# Fitting a two-helix minibinder to phosphoribosyl anthranilate isomerase

A binder that covers nonpolar side chains also takes water away from the polar groups beside them, and must either offer those groups new partners or leave them exposed. One helical surface of N-(5'-phosphoribosyl)anthranilate isomerase from Rhizobium leguminosarum bv. trifolii posed this problem: leucines, an alanine and a threonine lay among acidic side chains and the exposed backbone of a helix end.

Target sequence: MKPDIKICGLKTPEAIDRALERGATHIGFIFFEKSPRYIEPDLAGKLAEPARGKAKIVAVVVDPSNDELDEIVSLLKPDILQLHGNESPEHVLTIKALYGLPVMKVFSVRTADDLKRVEAYIGIADRFLFDAKAPKGSELPGGNGISFDWSLLSWLDGSIDYMLSGGLNKDNVADALVKTKARGIDVSSGVETAPGVKSVAMIDEFFDAVEEADAPVMASGS

Starting minibinder, 64 residues: MSRVELYLRAIERHVKEFEELLEEAKENGSPRELESLLKALEYEARSIAALVKEGIKEARREMQ

The two are predicted to dock like this:
């Protein structure tokens, strides 16, 4: 099955247009002020216009306040809220119920213990995203350019729908798709020349690698 | 009361969905479909309760 492909941390029309041209299923805008990938909600709303109806527009937030969500939802009009902080199951439920939007709940993974909390969100979050846990002392919960041991995801019930994130790039995405049951993949730093600076060429290379991994098994003569 | 009204409108949406799911469940005889419908009803009930709880906090805040 063809995986969902999310390009996250978008801030420029050129990167958005290329992601859409290559068939990104999801595009992400980050509203965490400490991130080099942060974008103002009103600018994100303007930049998202070409994606409407073509890809899911994802708002990425970290432990958001009601005021933050009101502004982001009003200005960006996202299709999905990605909750990338330490939001409790009750907080996730309340956000989803209030805004009427699907919620993707992120778990930062380093060890099997990090996955134990997933059960409390089953039936509440609409989808999960598994990301590498930030290095100790980092102020960024994601986008640190590192991966985790994907075999840890074998602890998950096979029915759990998730996207894989954390250090994905053109060199490892095919392996990730073979070794996991992820129904989608998410990349940010792996298509950047520097934190927050997307590269159209690296986006192309990433999609090329995904397409090669998704090719039929006997496609050696293509 | 702008914020409280937002919670009330959200509650109304979930009450409507709950009512629709309940009618479907009353008409459905399949045990597997009924389990699915009852799980959806549970989700809506939890949503309504969460929104009411937050609405109470917001109403108290707006009394300032």
């Amino acid at each position: 099955m063809k995986p969902d492909i999310k390009i996250c941390g978008l801030k420029t029309p050129e990167a958005i247009d290329r992601a859409l041209e290559r068939g990104a299923t999801h595009i992400g805008f980050i509203f965490f002020e400490k991130s080099p990938r942060y974008i103002e909600p009103d600018l994100a709303g303007k930049l998202a216009e070409p994606a409407r109806g073509k890809a899911k527009i994802v708002a990425v937030v970290v432990d958001p306040s009601n005021d933050e969500l009101d502004e982001i939802v009003s200005l960006l009009k996202p299709d999905i809220l990605q909750l990338h902080g330490n939001e409790s199951p009750e907080h996730v439920l309340t956000i989803k119920a209030l805004y009427g939007l699907p919620v993707m709940k992120v778990f930062s993974v380093r060890t099997a213990d990090d996955l134990k909390r997933v059960e409390a969100y089953i039936g509440i979050a609409d989808r999960f995203l598994f990301d590498a846990k930030a290095p100790k002392g980092s102020e960024l919960p994601g986008g640190n350019g590192i991966s985790f041991d994907w075999s840890l995801l074998s602890w998950l019930d096979g029915s759990i729908d998730y996207m894989l994130s954390g250090g994905l790039n053109k060199d490892n995405v095919a392996d990730a798709l073979v070794k996991t049951k992820a129904r989608g993949i998410d990349v940010s730093s792996g298509v950047e020349t520097a934190p927050g600076v997307k590269s159209v060429a690296m986006i192309d290379e990433f999609f090329d690698a995904v397409e090669e991994a998704d090719a039929p098994v006997m496609a050696s003569g293509s | 009361m702008s914020r409280v009204e937002l919670y009330l409108r959200a509650i109304e949406r979930h009450v409507k969905e709950f009512e629709e799911l309940l009618e479907e469940a009353k008409e459905n005889g399949s045990p597997r479909e009924l389990e699915s419908l009852l799980k959806a009803l549970e989700y809506e009930a939890r949503s309504i309760a969460a929104l009411v709880k937050e609405g109470i906090k917001e109403a108290r805040r707006e009394m300032q």

Every effect reported here was judged from a predicted interface, so structures and outcomes alike were computed, not measured.

On the binder's first helix, Arg3 formed a salt bridge with target Asp70, Tyr7 hydrogen-bonded to target Asn66, and Tyr7 and Ala10 rested against target Leu98. Binder Arg13 and His14 hydrogen-bonded to the target's backbone at the helix end. On the second helix, Tyr43 lay against target Leu93 and Lys96, Arg46 met target Ile124, and Leu51 covered target Ala97 and Leu98.

Each round made two replacements in the incumbent, the best binder so far, and was compared with it.

## Round 1: alanine in place of Gly55, glutamine in place of Glu62

Predicted binding was essentially unchanged, and the incumbent stayed. Neither position held a steady contact with the target before or after. Alanine generally favors a helix more than glycine does, but no benefit showed, and elsewhere binder Arg46 slipped off target Ile124.

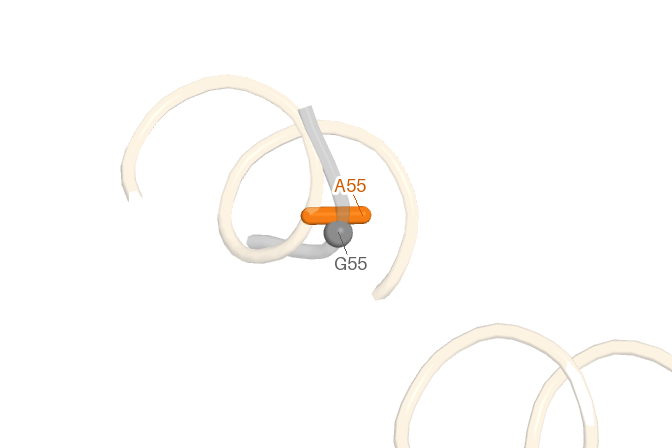
Alanine in place of Gly55, with the old residue gray and the new orange; target residues, blue in close-ups, were too distant to be drawn. Dashes in these pictures mark polar contacts in a single prediction; the text follows the consensus of the predictions, so the two can differ.

## Round 2: alanine in place of both Ser47 and Met63

This pair ranked better and was carried forward. Binder position 47 only grazed target Leu93 and Ala97, whether as serine or alanine, and position 63 had no lasting contact, so the contacts did not explain the gain. Removing a hydroxyl beside nonpolar groups, or steadying the helix, may have helped, but neither replacement was tested alone.

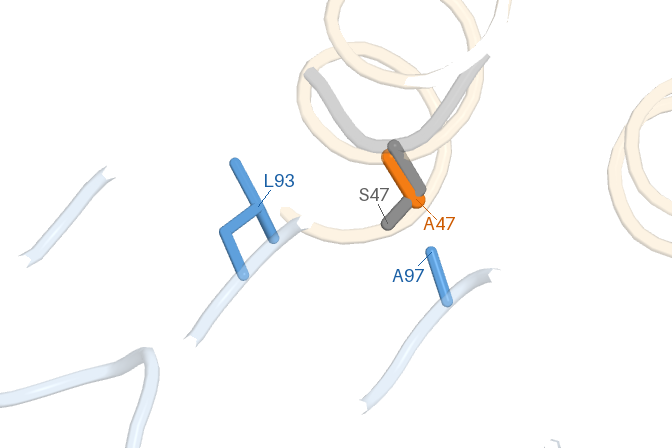
Alanine in place of Ser47, beside target Leu93 and Ala97.

## Round 3: tryptophan in place of Ala10, leucine in place of Glu54

The result was a large predicted loss, and both replacements were discarded. In the incumbent, Ala10 sat against target Leu98 and Glu54 against target Thr94. The variant could not be placed reliably on the target. An indole ring may have been too large for the space a methyl group had filled, although the leucine could have contributed.

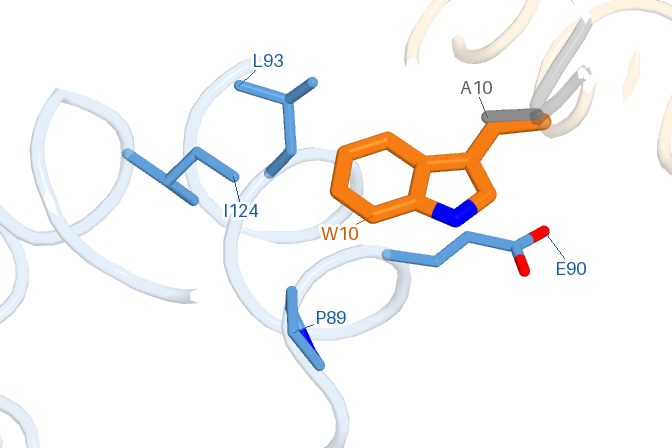
Tryptophan in place of Ala10, with the old binder laid onto the new pose near target Pro89, Glu90, Leu93 and Ile124.

## Round 4: threonine in place of Arg3, arginine in place of Glu54

The variant was predicted to bind more weakly and was not kept. Binder Arg3 had lain along target Asn66 and paired with Asp70, whereas the short, neutral threonine merely brushed Asn66. Arginine at binder position 54 preserved the contact with target Thr94.

Other contacts shifted: binder Arg46 traded target Ile124 for a hydrogen bond to the Gly123 backbone, and binder Arg13 lost its bond to target Ala97. The missing salt bridge was a plausible cause among several.

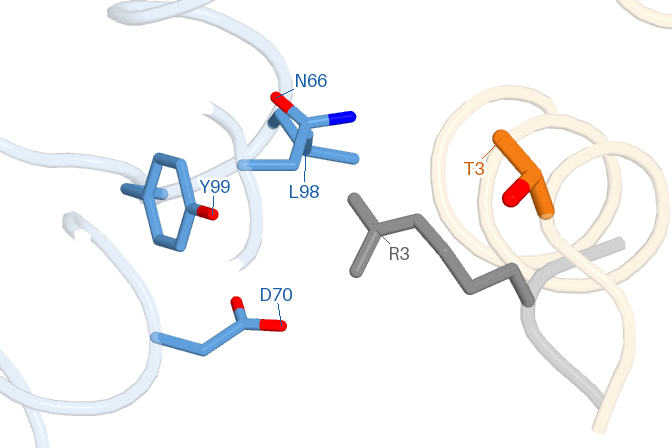
Threonine in place of Arg3, with target Asn66, Asp70, Leu98 and Tyr99.

## Round 5: aspartate in place of Tyr43, tryptophan in place of Ala50

Predicted binding was far weaker, so the incumbent stood. Both original residues had touched target Leu93, and the tyrosine also met target Lys96. No dependable bound arrangement emerged for the variant. Aspartate put a short, charged group where a broad ring had been, while tryptophan added bulk at a close contact, and either could have spoiled the fit.

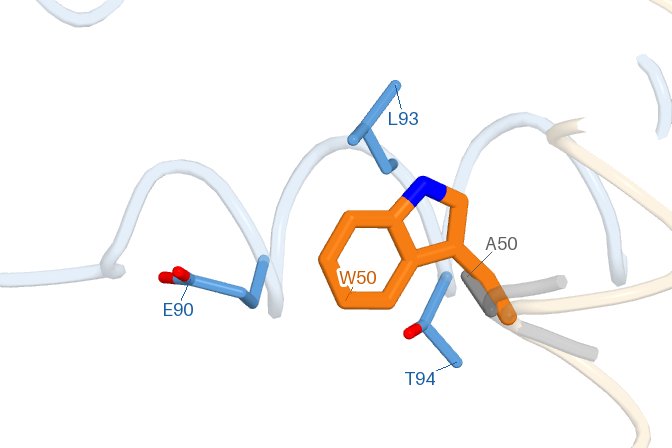
Tryptophan in place of Ala50, with target Glu90, Leu93 and Thr94.

## Round 6: aspartate in place of Tyr43, serine in place of Leu51

This design ranked far worse and was dropped. Between them, binder Tyr43 and Leu51 had covered target Leu93, Lys96, Ala97 and Leu98. The new pose was too uncertain to interpret, but two small polar side chains probably offered too little surface to this largely nonpolar stretch. Their separate shares of the loss remained unknown.

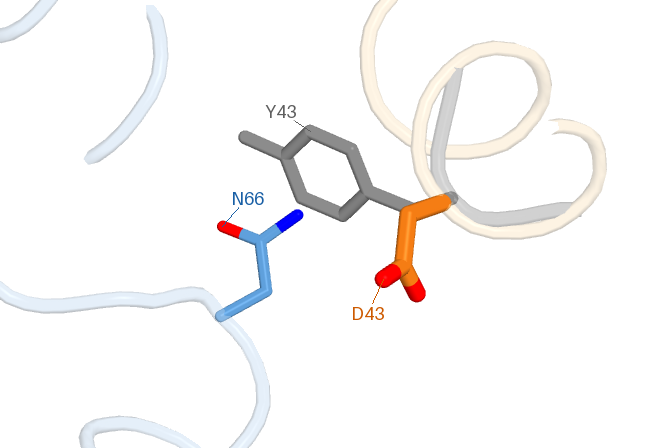
Aspartate in place of Tyr43, with the old binder laid onto the new pose near target Asn66.

## Round 7: phenylalanine in place of Ala10, asparagine in place of His14

A large predicted loss left the incumbent in place. Binder His14 had both rested on target Ala97 and hydrogen-bonded to its backbone, while binder Ala10 met target Leu98. The variant had no trustworthy pose. As in round 3, an aromatic ring at position 10 suggested crowding, but the shorter asparagine might also have failed to do the histidine's work.

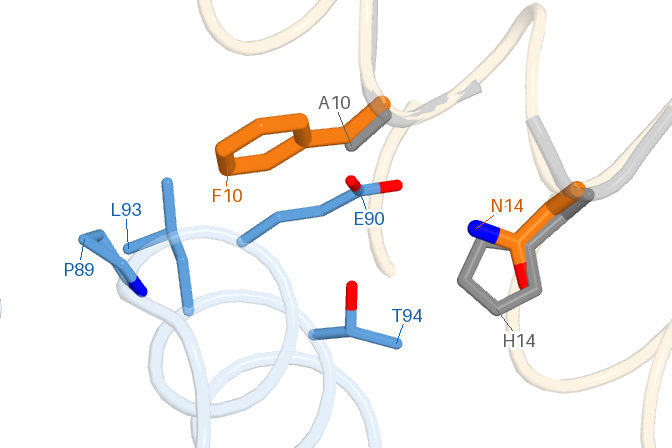
Phenylalanine in place of Ala10 and asparagine in place of His14, with the old binder laid onto the new pose near target Pro89, Glu90, Leu93 and Thr94.

## Round 8: histidine in place of Arg3, leucine in place of Glu54

The pair ranked worse and was set aside. Histidine hydrogen-bonded to target Asp70 but lacked arginine's salt bridge and its packing against target Asn66. Leucine only skimmed target Asn66, Thr94 and Leu98, where glutamate had pressed on Thr94. Among other shifts, binder Arg13 again lost its bond to target Ala97.

Histidine is mostly uncharged at neutral pH, so this round and round 4 both suggested a preference for a long cation at position 3. Position 54, however, changed on both occasions.

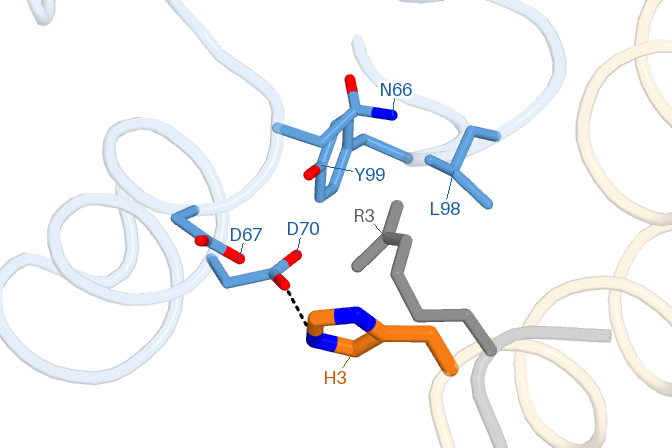
Histidine in place of Arg3, with target Asn66, Asp67, Asp70, Leu98 and Tyr99.

## Round 9: proline in place of Glu19, serine in place of Arg46

The ranking hardly moved, and neither replacement was adopted. Serine gave up arginine's contact with target Ile124 and only brushed Leu93, while binder Arg3 gained a salt bridge with target Asp67. The Ile124 contact thus seemed dispensable or easily offset. Binder position 19 stayed out of the interface, and proline's tendency to break helices brought no evident penalty.

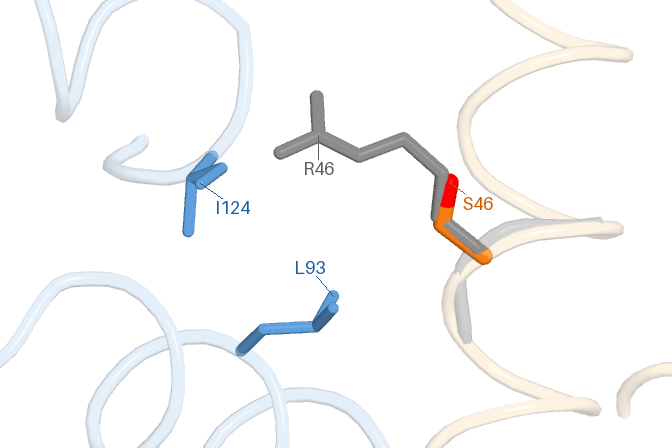
Serine in place of Arg46, with target Leu93 and Ile124.

## Round 10: lysine in place of Glu23, valine in place of Ala50

This variant was predicted to bind more tightly and became the incumbent. Alanine had met only target Leu93, but valine reached target Glu90 and Thr94 as well, as though its branched side chain filled spare room against the target helix. Binder position 23 made no steady contact in either form, which made valine the likelier contributor without excluding an effect of the charge reversal.

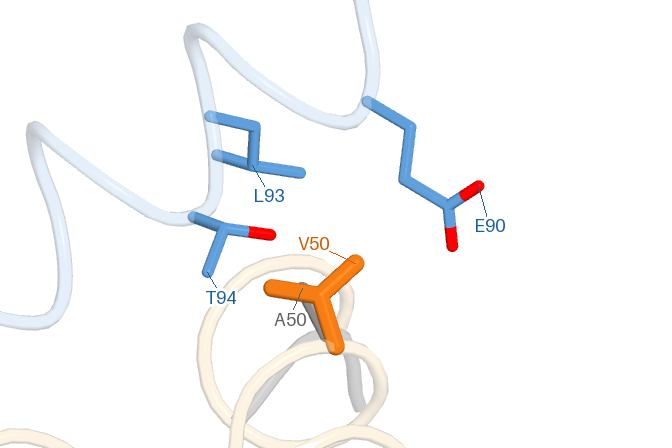
Valine in place of Ala50, with target Glu90, Leu93 and Thr94.

## Round 11: isoleucine in place of Val4, alanine in place of Val50

Predicted binding was slightly weaker, so both valines stayed. Binder position 4 had no steady target contact either way, and position 50 fell back to target Leu93 alone. Binder Lys53 lost a salt bridge with target Glu90, although Arg3 gained one with target Asp67 and binder Glu54 settled on target Thr94. Because Lys23 was retained, this reversal supported a modest contribution from Val50.

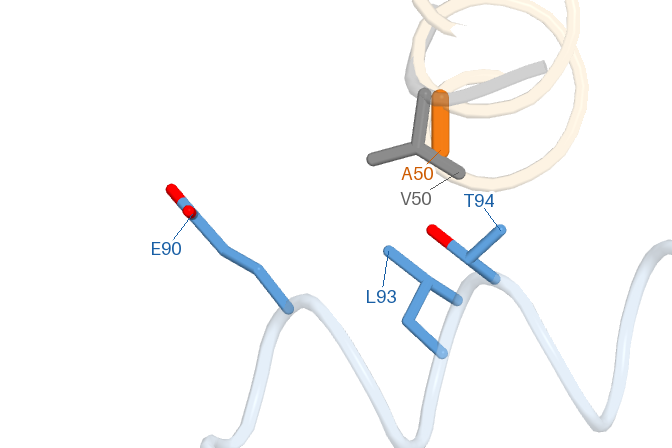
Alanine in place of Val50, with target Glu90, Leu93 and Thr94.

## Round 12: glutamine in place of Leu6, glutamate in place of Pro31

The replacements brought a predicted gain, and both entered the incumbent. Leucine had scarcely reached target Leu98. Glutamine lay against it and also hydrogen-bonded to target Asp70, its methylene groups and amide apparently suiting this boundary between nonpolar and charged surface. Binder Arg3 added a salt bridge with target Asp67.

Binder position 31 remained outside the interface, but removing proline might have steadied the second helix, so the credit could not be assigned to glutamine alone.

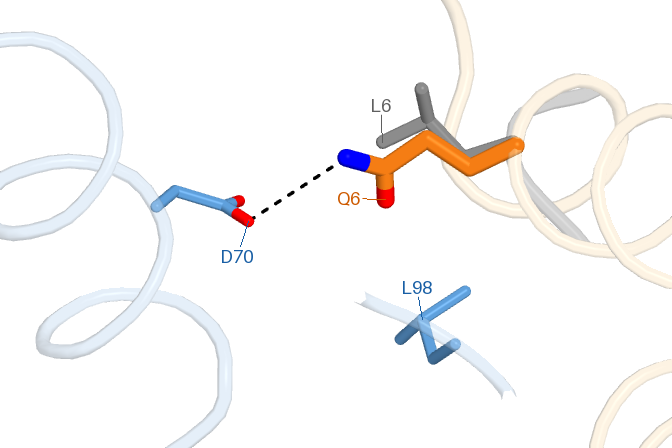
Glutamine in place of Leu6, with target Asp70 and Leu98.

## Round 13: proline in place of Glu19, aspartate in place of Glu35

The design ranked about level with the incumbent, which was retained. Neither position engaged the target before or after, and proline at binder position 19 again appeared to be tolerated.

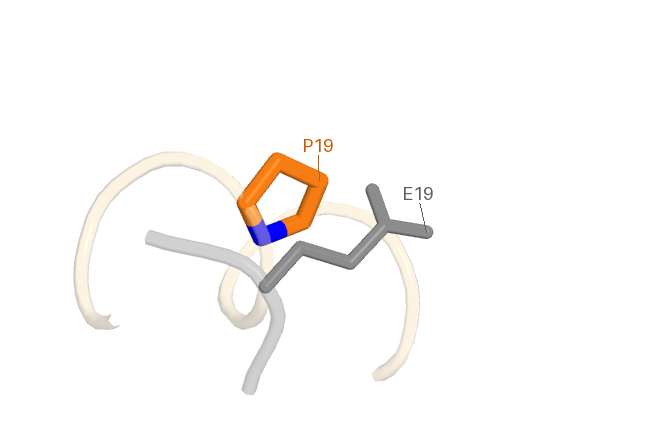
Proline in place of Glu19, with no target residue near enough to be drawn.

## Round 14: isoleucine in place of His14, threonine in place of Tyr43

The variant was predicted to bind far more weakly and was rejected. Isoleucine, whose side chain cannot form hydrogen bonds, lost the link to the backbone of target Ala97 and hardly touched that residue. Threonine made only glancing contact with target Leu93, Gly123 and Ile124, where tyrosine had lain firmly on Leu93 and Lys96.

The disturbance spread along the binder's first helix. Gln6 lost its bond to target Asp70, Arg13 lost its bond to target Leu98, and Ala10 moved from target Leu98 to Ala97. New contacts from binder Arg46 to target Glu90 and Leu93 evidently did not compensate. One or both of the original rings may have held the helices in register.

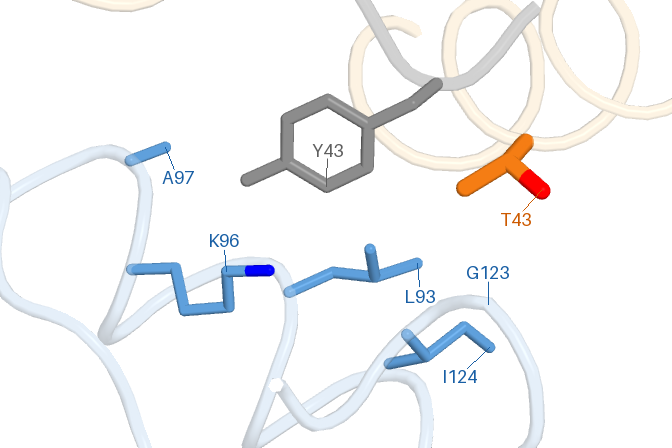
Threonine in place of Tyr43, with target Leu93, Lys96, Ala97, Gly123 and Ile124.

## Round 15: aspartate in place of Ser2, arginine in place of Glu62

There was no appreciable predicted gain or loss, and the incumbent remained. Neither position contacted the target steadily in either design. Elsewhere, binder Arg46 came to rest on target Leu93 and binder Glu54 on target Thr94, showing that added contacts need not improve a ranking.

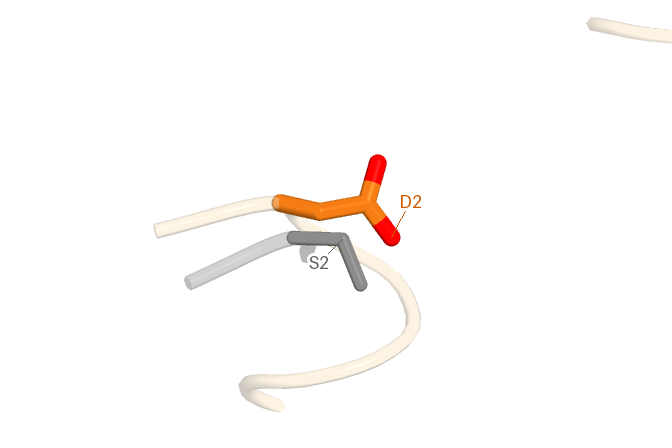
Aspartate in place of Ser2, with no target residue near enough to be drawn.

## The resulting design

The best design came from round 12 and carried Gln6, Lys23, Glu31, Ala47, Val50 and Ala63. It ranked far better than the start, with a moderately confident predicted interface.

Final sequence: MSRVEQYLRAIERHVKEFEELLKEAKENGSERELESLLKALEYEARAIAVLVKEGIKEARREAQ

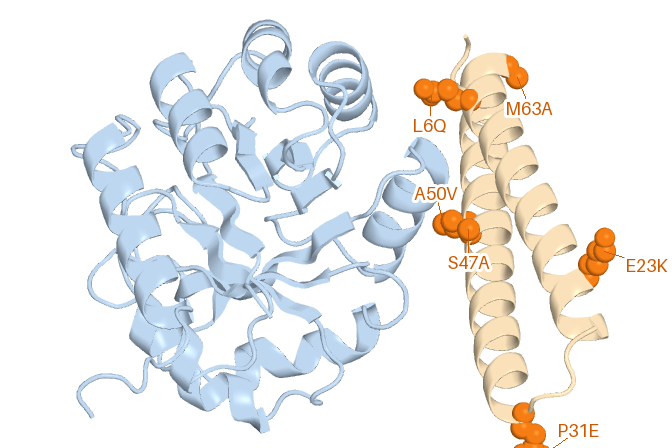
The final complex, with the target pale blue, the binder pale orange and the side chains that differ from the start as orange spheres.

## What this target asked of a binder

The predictions favored a closely fitted nonpolar center: a small residue at binder position 10 against target Leu98, tyrosine at 43 over target Leu93 and Lys96, valine at 50 against target Leu93 and Thr94, and leucine at 51 over target Ala97 and Leu98.

Around that center they favored polar partners. Binder Arg3 paired with target Asp67 and Asp70, Gln6 spanned target Asp70 and Leu98, Tyr7 linked target Asn66 and Leu98, and binder Arg13 and His14 hydrogen-bonded to the backbone at the target's helix end.

The changes to avoid, each seen only alongside another replacement, were large aromatics at binder positions 10 or 50, small polar residues at 43 or 51, and the removal of Arg3 or His14.